# Fitting a minibinder to a Sarcocystidae kinesin-associated protein

A phenylalanine projecting from a helix was the landmark of this site on the kinesin-associated protein from Sarcocystidae. Aliphatic side chains lay beside it, with charged residues around the rim. The binder was an 89-residue miniprotein that met this surface with its first two helices.

Target sequence: MVKRGIIPLLVDSLNRKQRDLVHVCISFLWKLSVMNKNKDEIVKCGFLSKATHLLQTFLEKTSCTAPTITVLLKTLYNLSFDPAIAADMVDCGILSRVADLVAIPAVRPAAIRVLYQLTIEARGSSLLTFHKSGIPLLLDIAAATPKDACINE

Starting binder: SMINRLIELLRSILALVTKADKKAKKSPPKTKKILASLIKRLIKLAYRALTLVEEAMDDPSPENIAYAAREREKIIAEVEQVAREVDAQ

Here is the predicted structure of the unmutated complex.
Amino acid sequence: MVKRGIIPLLVDSLNRKQRDLVHVCISFLWKLSVMNKNKDEIVKCGFLSKATHLLQTFLEKTSCTAPTITVLLKTLYNLSFDPAIAADMVDCGILSRVADLVAIPAVRPAAIRVLYQLTIEARGSSLLTFHKSGIPLLLDIAAATPKDACINE
Amino acid sequence: SMINRLIELLRSILALVTKADKKAKKSPPKTKKILASLIKRLIKLAYRALTLVEEAMDDPSPENIAYAAREREKIIAEVEQVAREVDAQ
Repeated sequence: MVKRGIIPLLVDSLNRKQRDLVHVCISFLWKLSVMNKNKDEIVKCGFLSKATHLLQTFLEKTSCTAPTITVLLKTLYNLSFDPAIAADMVDCGILSRVADLVAIPAVRPAAIRVLYQLTIEARGSSLLTFHKSGIPLLLDIAAATPKDACINE
Repeated sequence: SMINRLIELLRSILALVTKADKKAKKSPPKTKKILASLIKRLIKLAYRALTLVEEAMDDPSPENIAYAAREREKIIAEVEQVAREVDAQ
């Protein structure tokens, strides 16, 4: 099944302007990201670059809806359990964009879960302290319970 | 429009994948294997549906729209068969 075909097509579809299509494609990627064997292919197809762009367009209020960003954050959360992928997420600027999302109530719980996972990576914790909301965000992450973080596995 | 109908088909396939996955987590190993095979069939159907979306967006000719409509009906029939097999587990 996932040896061939659908993951490149799903990731390529994230560039389309049809919001419902983008949402359903991210939702498929979310389900596929639960399985470790799929995580490398999702990233290899350029998912992190596409995710960074979607987060940015949502922060700029030019595209994407809160439900779509929530599913995107759930997908990023699943990927972040791979340490190499988590490091890539920090390096490509996803951390600062997710930190900005904490201010938006509709996506805040999903955003905090991603930040929690990325702060386990030592570079992620360091970069968050320099974020403009760093101390309040670290306190919010400390208050979050790990039980909620494991529900989607 | 045909694109919207194909997107709805993708959404229904995703719902069935979700249902089958939830059921598999509660199931004995033999039933888990059956449900995993059904999920694989659903992913193949999603690939076919998504390919039709891309083709219809890239070339919305009447011929391609008619082809997409016929293929959508075949995919729906297969999805309904898989849904019955999931419910039987």

Every structure and effect described here came from computational prediction, not from measurement. Each mutant was built on, and compared with, the best design up to that point, which I call the reference.

## The hydrophobic patch and neighboring Lys31

V53S replaced a valine on binder helix 2 that rested against target Leu21. When it was introduced into the reference, predicted binding weakened, so Val53 stayed. The mutant could not be placed reliably on the target. Serine is smaller and more polar than valine, and it probably made a poor cover for the leucine.

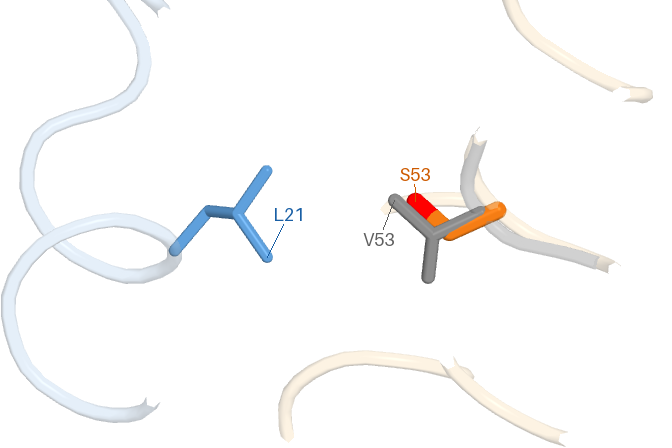
V53S overlaid on the earlier design's pose beside target Leu21, with the old side chain in gray, the new one in orange and the target in blue. Dashes in these pictures mark polar contacts in a single prediction; only those that persist from model to model count as bonds in the text.

L14E put an acid on helix 1, where the binder's leucine had touched target Ser27 and Phe28. Once it was made, the binder was predicted to grip more tightly, and this mutant became the reference. The pose shifted, with Glu14 lying against target Val24, Ser27, Phe28 and Lys31 and forming a salt bridge to that lysine. Binder Thr18 also gained a hydrogen bond to Lys31. Glutamate likely suited this boundary because its methylenes could still pack while its carboxylate reached the polar rim.

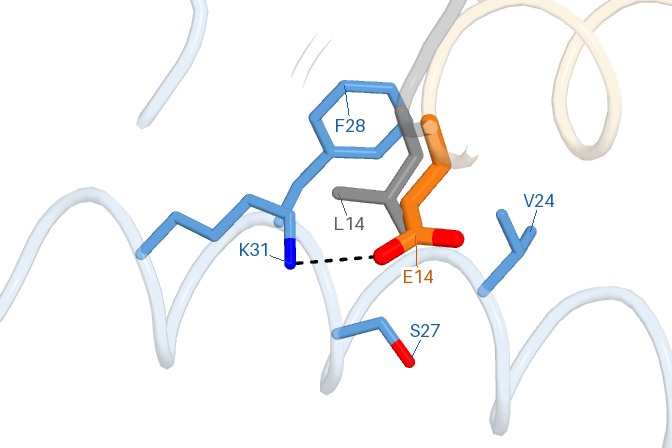
L14E with target Val24, Ser27, Phe28 and Lys31.

L50V shortened a helix 2 leucine that sat against target Leu9 and Leu10. The computed call was that binding went sharply down, and the mutation was dropped. No dependable pose emerged. Valine is still hydrophobic, so its shorter reach or its beta branching, which helices tend to disfavor, may have been responsible.

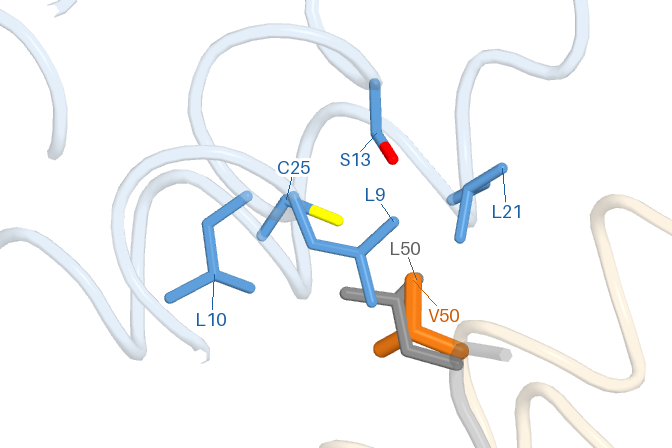
L50V among target Leu9, Leu10, Ser13, Leu21 and Cys25.

T18E changed the helix 1 threonine that hydrogen-bonded to target Lys31. Were the binder to take it on, the prediction said, the result would be a loss of binding, so Thr18 was kept. Glu18 still touched the lysine but made neither a hydrogen bond nor a salt bridge to it. Placing an opposite charge nearby apparently did not make up for the original geometry.

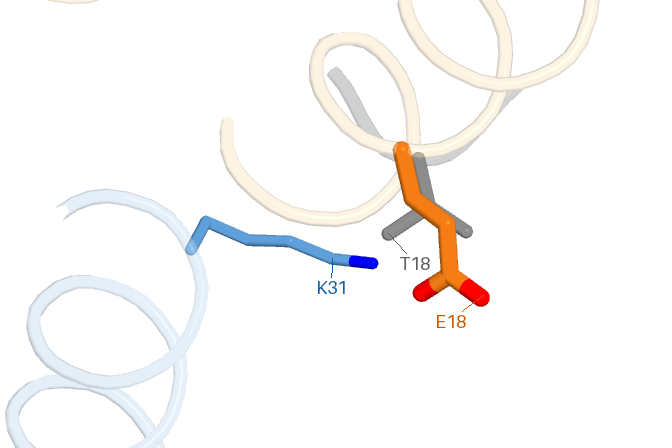
T18E next to target Lys31.

L50Y brought an aromatic ring to the binder position facing target Leu9 and Leu10. In the modelling, this variant looked like a far worse binder than the reference, and it was set aside. Its placement was too uncertain to read contacts from, but a bulky, rigid phenol may not have fitted the space that leucine filled.

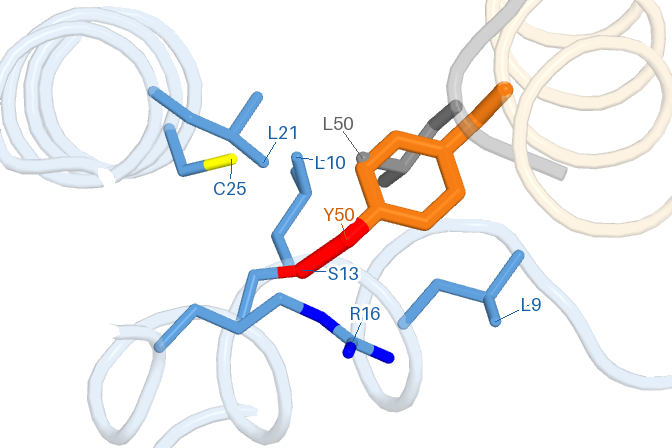
L50Y with target Leu9, Leu10, Ser13, Arg16, Leu21 and Cys25.

I43R replaced a helix 2 isoleucine in contact with target Ile6 and Phe28. It was expected to weaken binding greatly, and the reference stood. There was no trustworthy bound arrangement to inspect. The likely cost was pushing a strongly hydrated, charged group against nonpolar side chains.

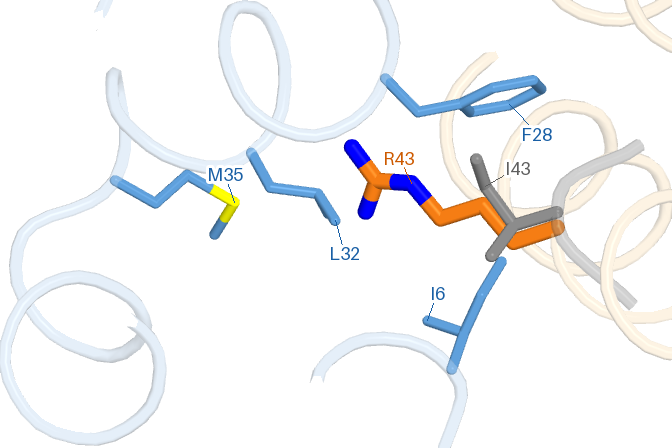
I43R near target Ile6, Phe28, Leu32 and Met35.

T18D put a shorter acid in place of the binder threonine hydrogen-bonded to target Lys31. When it went into the reference, modelled binding was weakened, and threonine again stayed. Asp18 touched Lys31 and formed a salt bridge with it, but binder Glu14 lost its own bridge to the same lysine. The acids may have competed for a partner. Both acidic replacements at position 18 also gave up the threonine's hydrogen bond, a plausible shared cause.

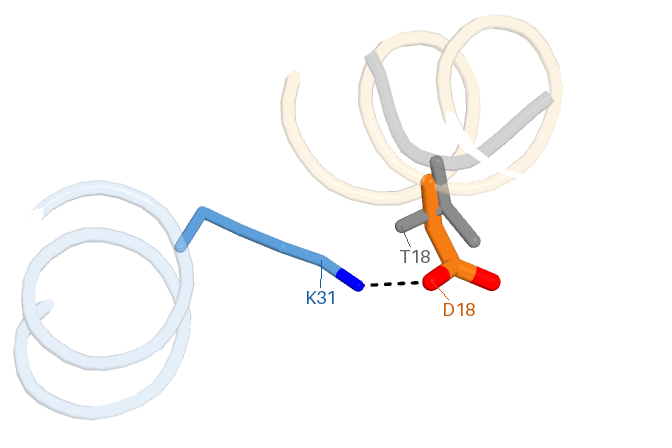
T18D beside target Lys31.

## Along the target helix from Asp20 to Lys31

A46W swapped a small helix 2 alanine, which touched target Phe28, for the largest side chain available. With that mutation made, the binder was predicted to hold on about as tightly as the reference, which remained unchanged. The pose was different, however, and Trp46 lay against target Leu21, Val24 and Cys25. The ring seemed to be accommodated by repositioning the binder, so this was no evidence of spare room in the original arrangement.

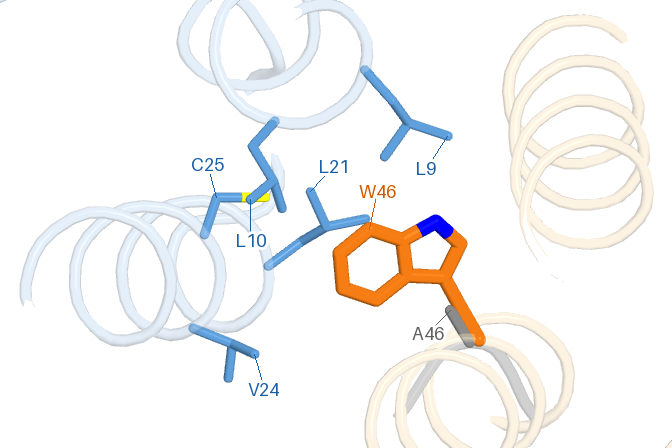
A46W with the old binder overlaid on the new pose, showing target Leu9, Leu10, Leu21, Val24 and Cys25.

I13Y altered a helix 1 isoleucine that leaned on target Phe28. The call here was that predicted binding fell steeply, and Ile13 was retained. The mutant gave no convincing pose. Aromatic rings can pair well, but they need the right spacing and angle, and tyrosine was probably too large for this spot.

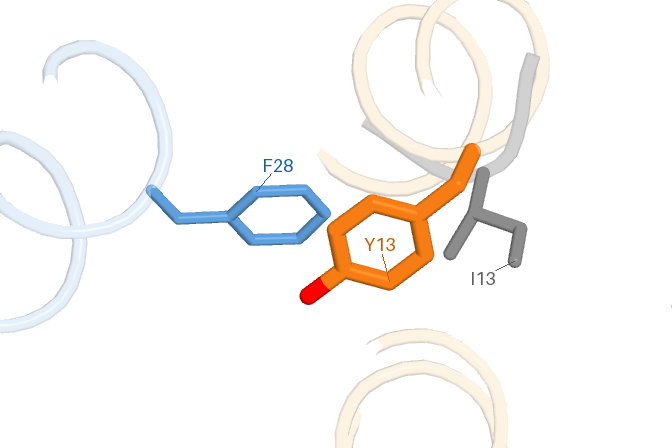
I13Y overlaid on the earlier design's pose next to target Phe28.

R11K exchanged one positive residue for another on helix 1, where the arginine touched target Asp20 and Val24 and formed a salt bridge to the aspartate. Were the binder to adopt it, the expected result would be improved binding, and it joined L14E in the reference. Lys11 preserved the salt bridge and the Val24 contact, while binder Ile7 gained a contact with target Gln18. The slimmer lysine may have let this end of the helix settle more closely.

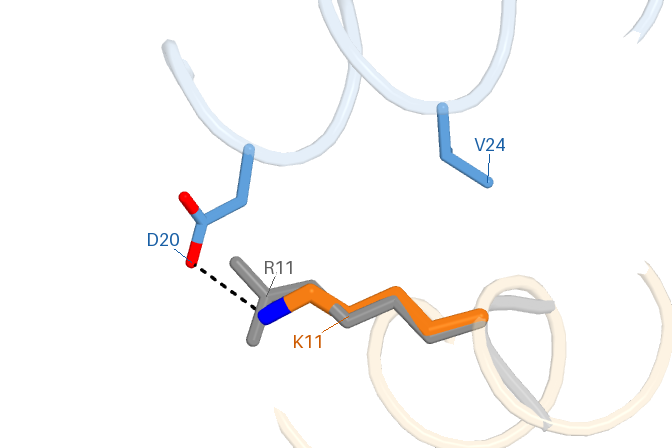
R11K with target Asp20 and Val24.

I13Y was then made in the Lys11 background, where binder Ile13 still touched target Phe28. The variant looked like a much poorer binder in the prediction and was not kept. Again its position on the target was unresolved. Seeing this in both backgrounds suggested a local problem with tyrosine, independent of the residue at position 11.

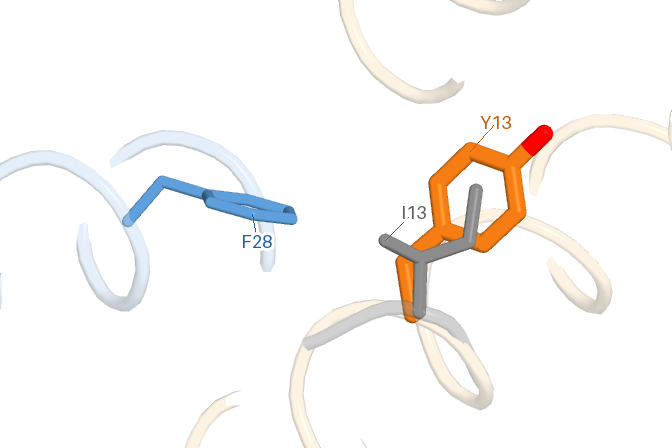
I13Y beside target Phe28.

E14W replaced the binder glutamate, which in the current reference lay against target Val24, Ser27 and Phe28 without showing its earlier salt bridge. The mutation was expected to weaken binding severely, so Glu14 stayed. No reliable complex was obtained. Since leucine and glutamate had both fitted here, the bulk of the indole was the likeliest obstacle.

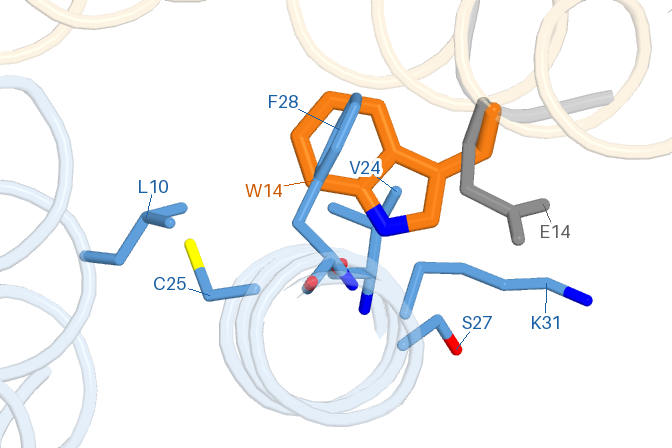
E14W overlaid on the earlier design's pose, with target Leu10, Val24, Cys25, Ser27, Phe28 and Lys31.

E14D kept the charge but removed a methylene from that same side chain facing target Val24, Ser27 and Phe28. When it was introduced, computed binding was left essentially unchanged, and the reference kept its glutamate. Asp14 touched Val24 and Phe28, hydrogen-bonded to Ser27 and formed a salt bridge with target Lys31. Those polar contacts brought no net gain, perhaps because aspartate offers less nonpolar surface and is less comfortable in a helix.

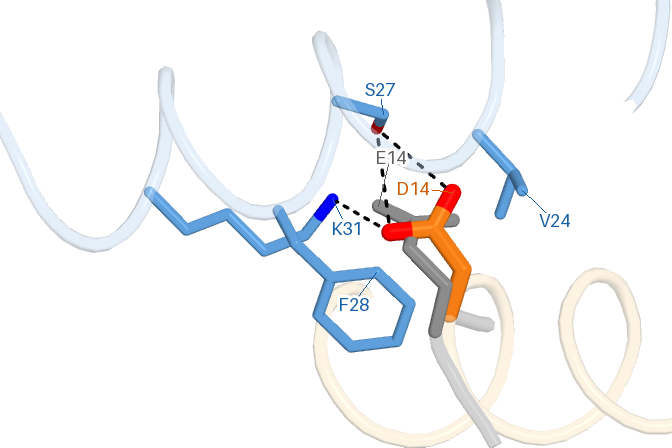
E14D with target Val24, Ser27, Phe28 and Lys31.

## Around target Leu9 and across to Phe28

L50V was made in the updated reference, where binder Leu50 reached target Cys25 as well as Leu9 and Leu10. Once it was in place, the predicted grip was far looser, and leucine was retained. Val50 touched only Leu9. Binder Glu54 gained a salt bridge to target Arg16, but that evidently did not compensate. The lost contacts supported the idea that valine was too short to fill this part of the patch.

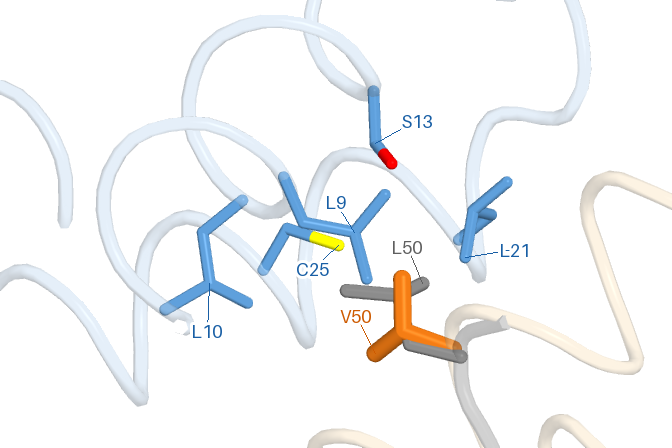
L50V shown with target Leu9, Leu10, Ser13, Leu21 and Cys25.

L50Y was also revisited, replacing the leucine nestled against target Leu9, Leu10 and Cys25. The predicted call was binding down by a wide margin, leaving the reference as it was. The mutant had no well-defined pose. With a smaller and a larger residue each faring badly in both backgrounds, position 50 appeared to depend on a close match of shape.

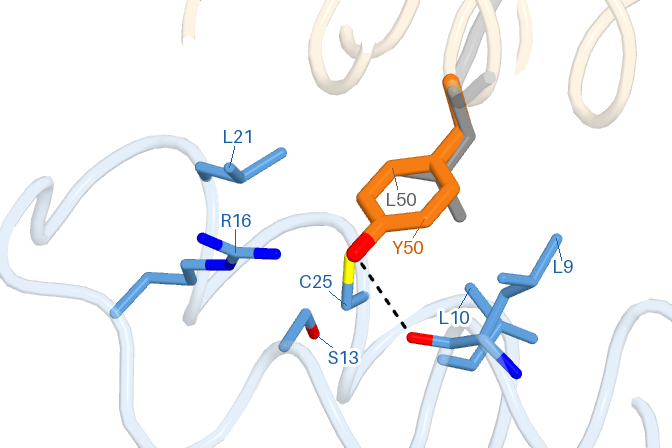
L50Y among target Leu9, Leu10, Ser13, Arg16, Leu21 and Cys25.

Y47L removed a helix 2 tyrosine that covered target Gly5, Ile6 and Leu9 and hydrogen-bonded to the backbone of target Arg4. Were the binder to carry it, the modelled result would be no real change in binding, and it was not carried forward. Leu47 touched only Ile6. The contacts did not explain why so little changed, though the tyrosine's other interactions may simply have been worth little.

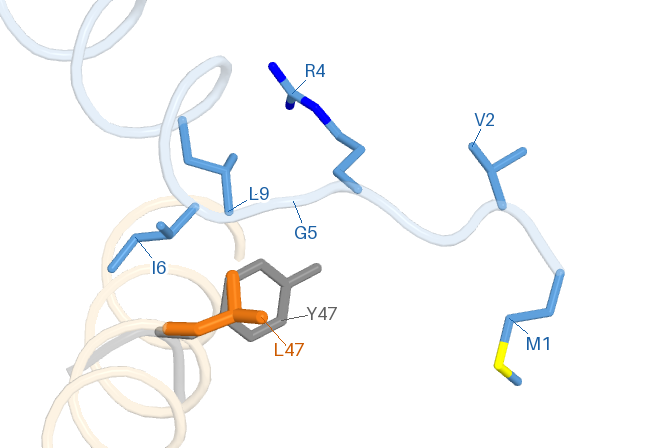
Y47L near target Met1, Val2, Arg4, Gly5, Ile6 and Leu9.

I13V trimmed a carbon from the binder isoleucine resting on target Phe28. By prediction, the variant looked like neither a better nor a worse binder, so Ile13 remained. Val13 maintained the contact with the ring. A compact, branched hydrophobic residue seemed sufficient here, consistent with tyrosine having been too big.

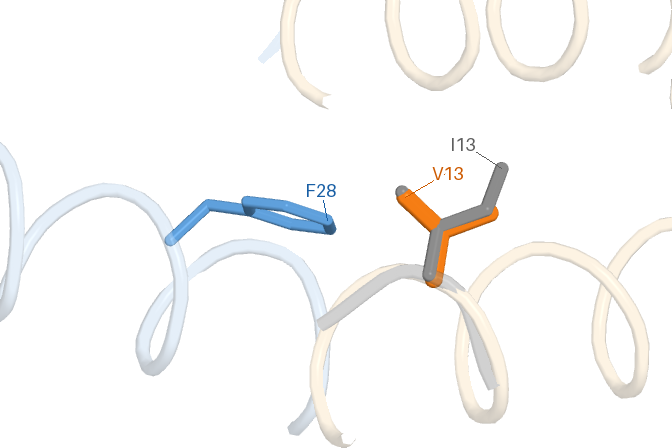
I13V next to target Phe28.

E54K reversed the charge of a helix 2 glutamate that only grazed target Arg4, Leu9 and Arg16. It was expected to improve binding greatly, and the mutant became the reference. Lys54 settled against Leu9, while binder Tyr47 lost its hydrogen bond to the Arg4 backbone. Lysine's long hydrocarbon stem may have covered the leucine better. Even so, the contacts did not account for so large a gain, especially with target arginines nearby.

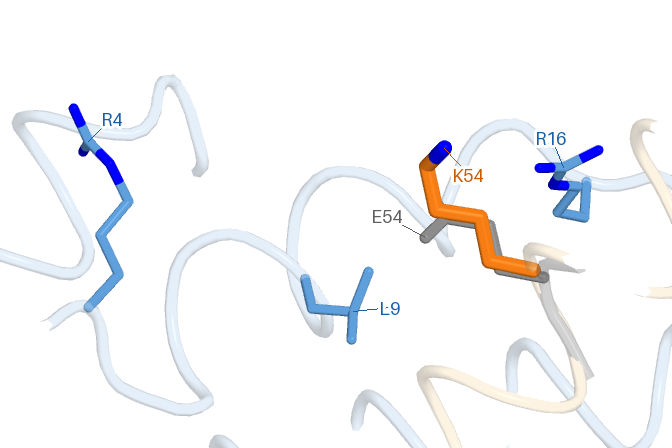
E54K with target Arg4, Leu9 and Arg16.

## The whole interface

The best design overall carried R11K, L14E and E54K. It was predicted to bind far better than the starting binder, and its interface was modelled with confidence.

Final binder: SMINRLIELLKSIEALVTKADKKAKKSPPKTKKILASLIKRLIKLAYRALTLVKEAMDDPSPENIAYAAREREKIIAEVEQVAREVDAQ

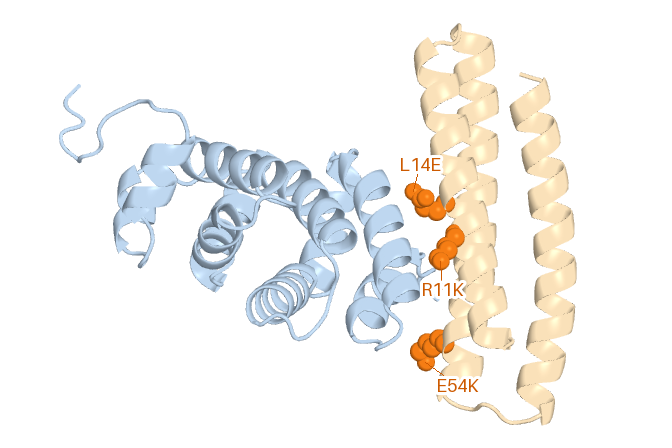
The final complex, with the target in pale blue, the binder in pale orange and the side chains that differ from the start as orange spheres.

The predictions favored a closely fitted, nonpolar center on the binder. That meant Leu50 against target Leu9, Leu10 and Cys25, Ile43 against Ile6 and Phe28, Val53 against Leu21, and isoleucine or valine at position 13 against Phe28. Binder position 47 accepted tyrosine or leucine, while position 46 took tryptophan with a change of pose and no benefit.

At the rim, they favored binder Lys11 paired with target Asp20, either acid at position 14 near target Ser27 and Lys31, Thr18 hydrogen-bonded to that lysine, and Lys54 lying on target Leu9. Binder Ile7, Leu10, Met57 and Asp58 also made contacts but were never varied, so their preferences remained unknown.

The choices to avoid, on these predictions, were large aromatics at binder positions 13, 14 and 50, shortening Leu50 to valine, arginine at 43, serine at 53, and acids at 18. In the modelled complexes, preserving the hydrophobic fit and the Thr18 hydrogen bond appeared to count for more than adding a salt bridge.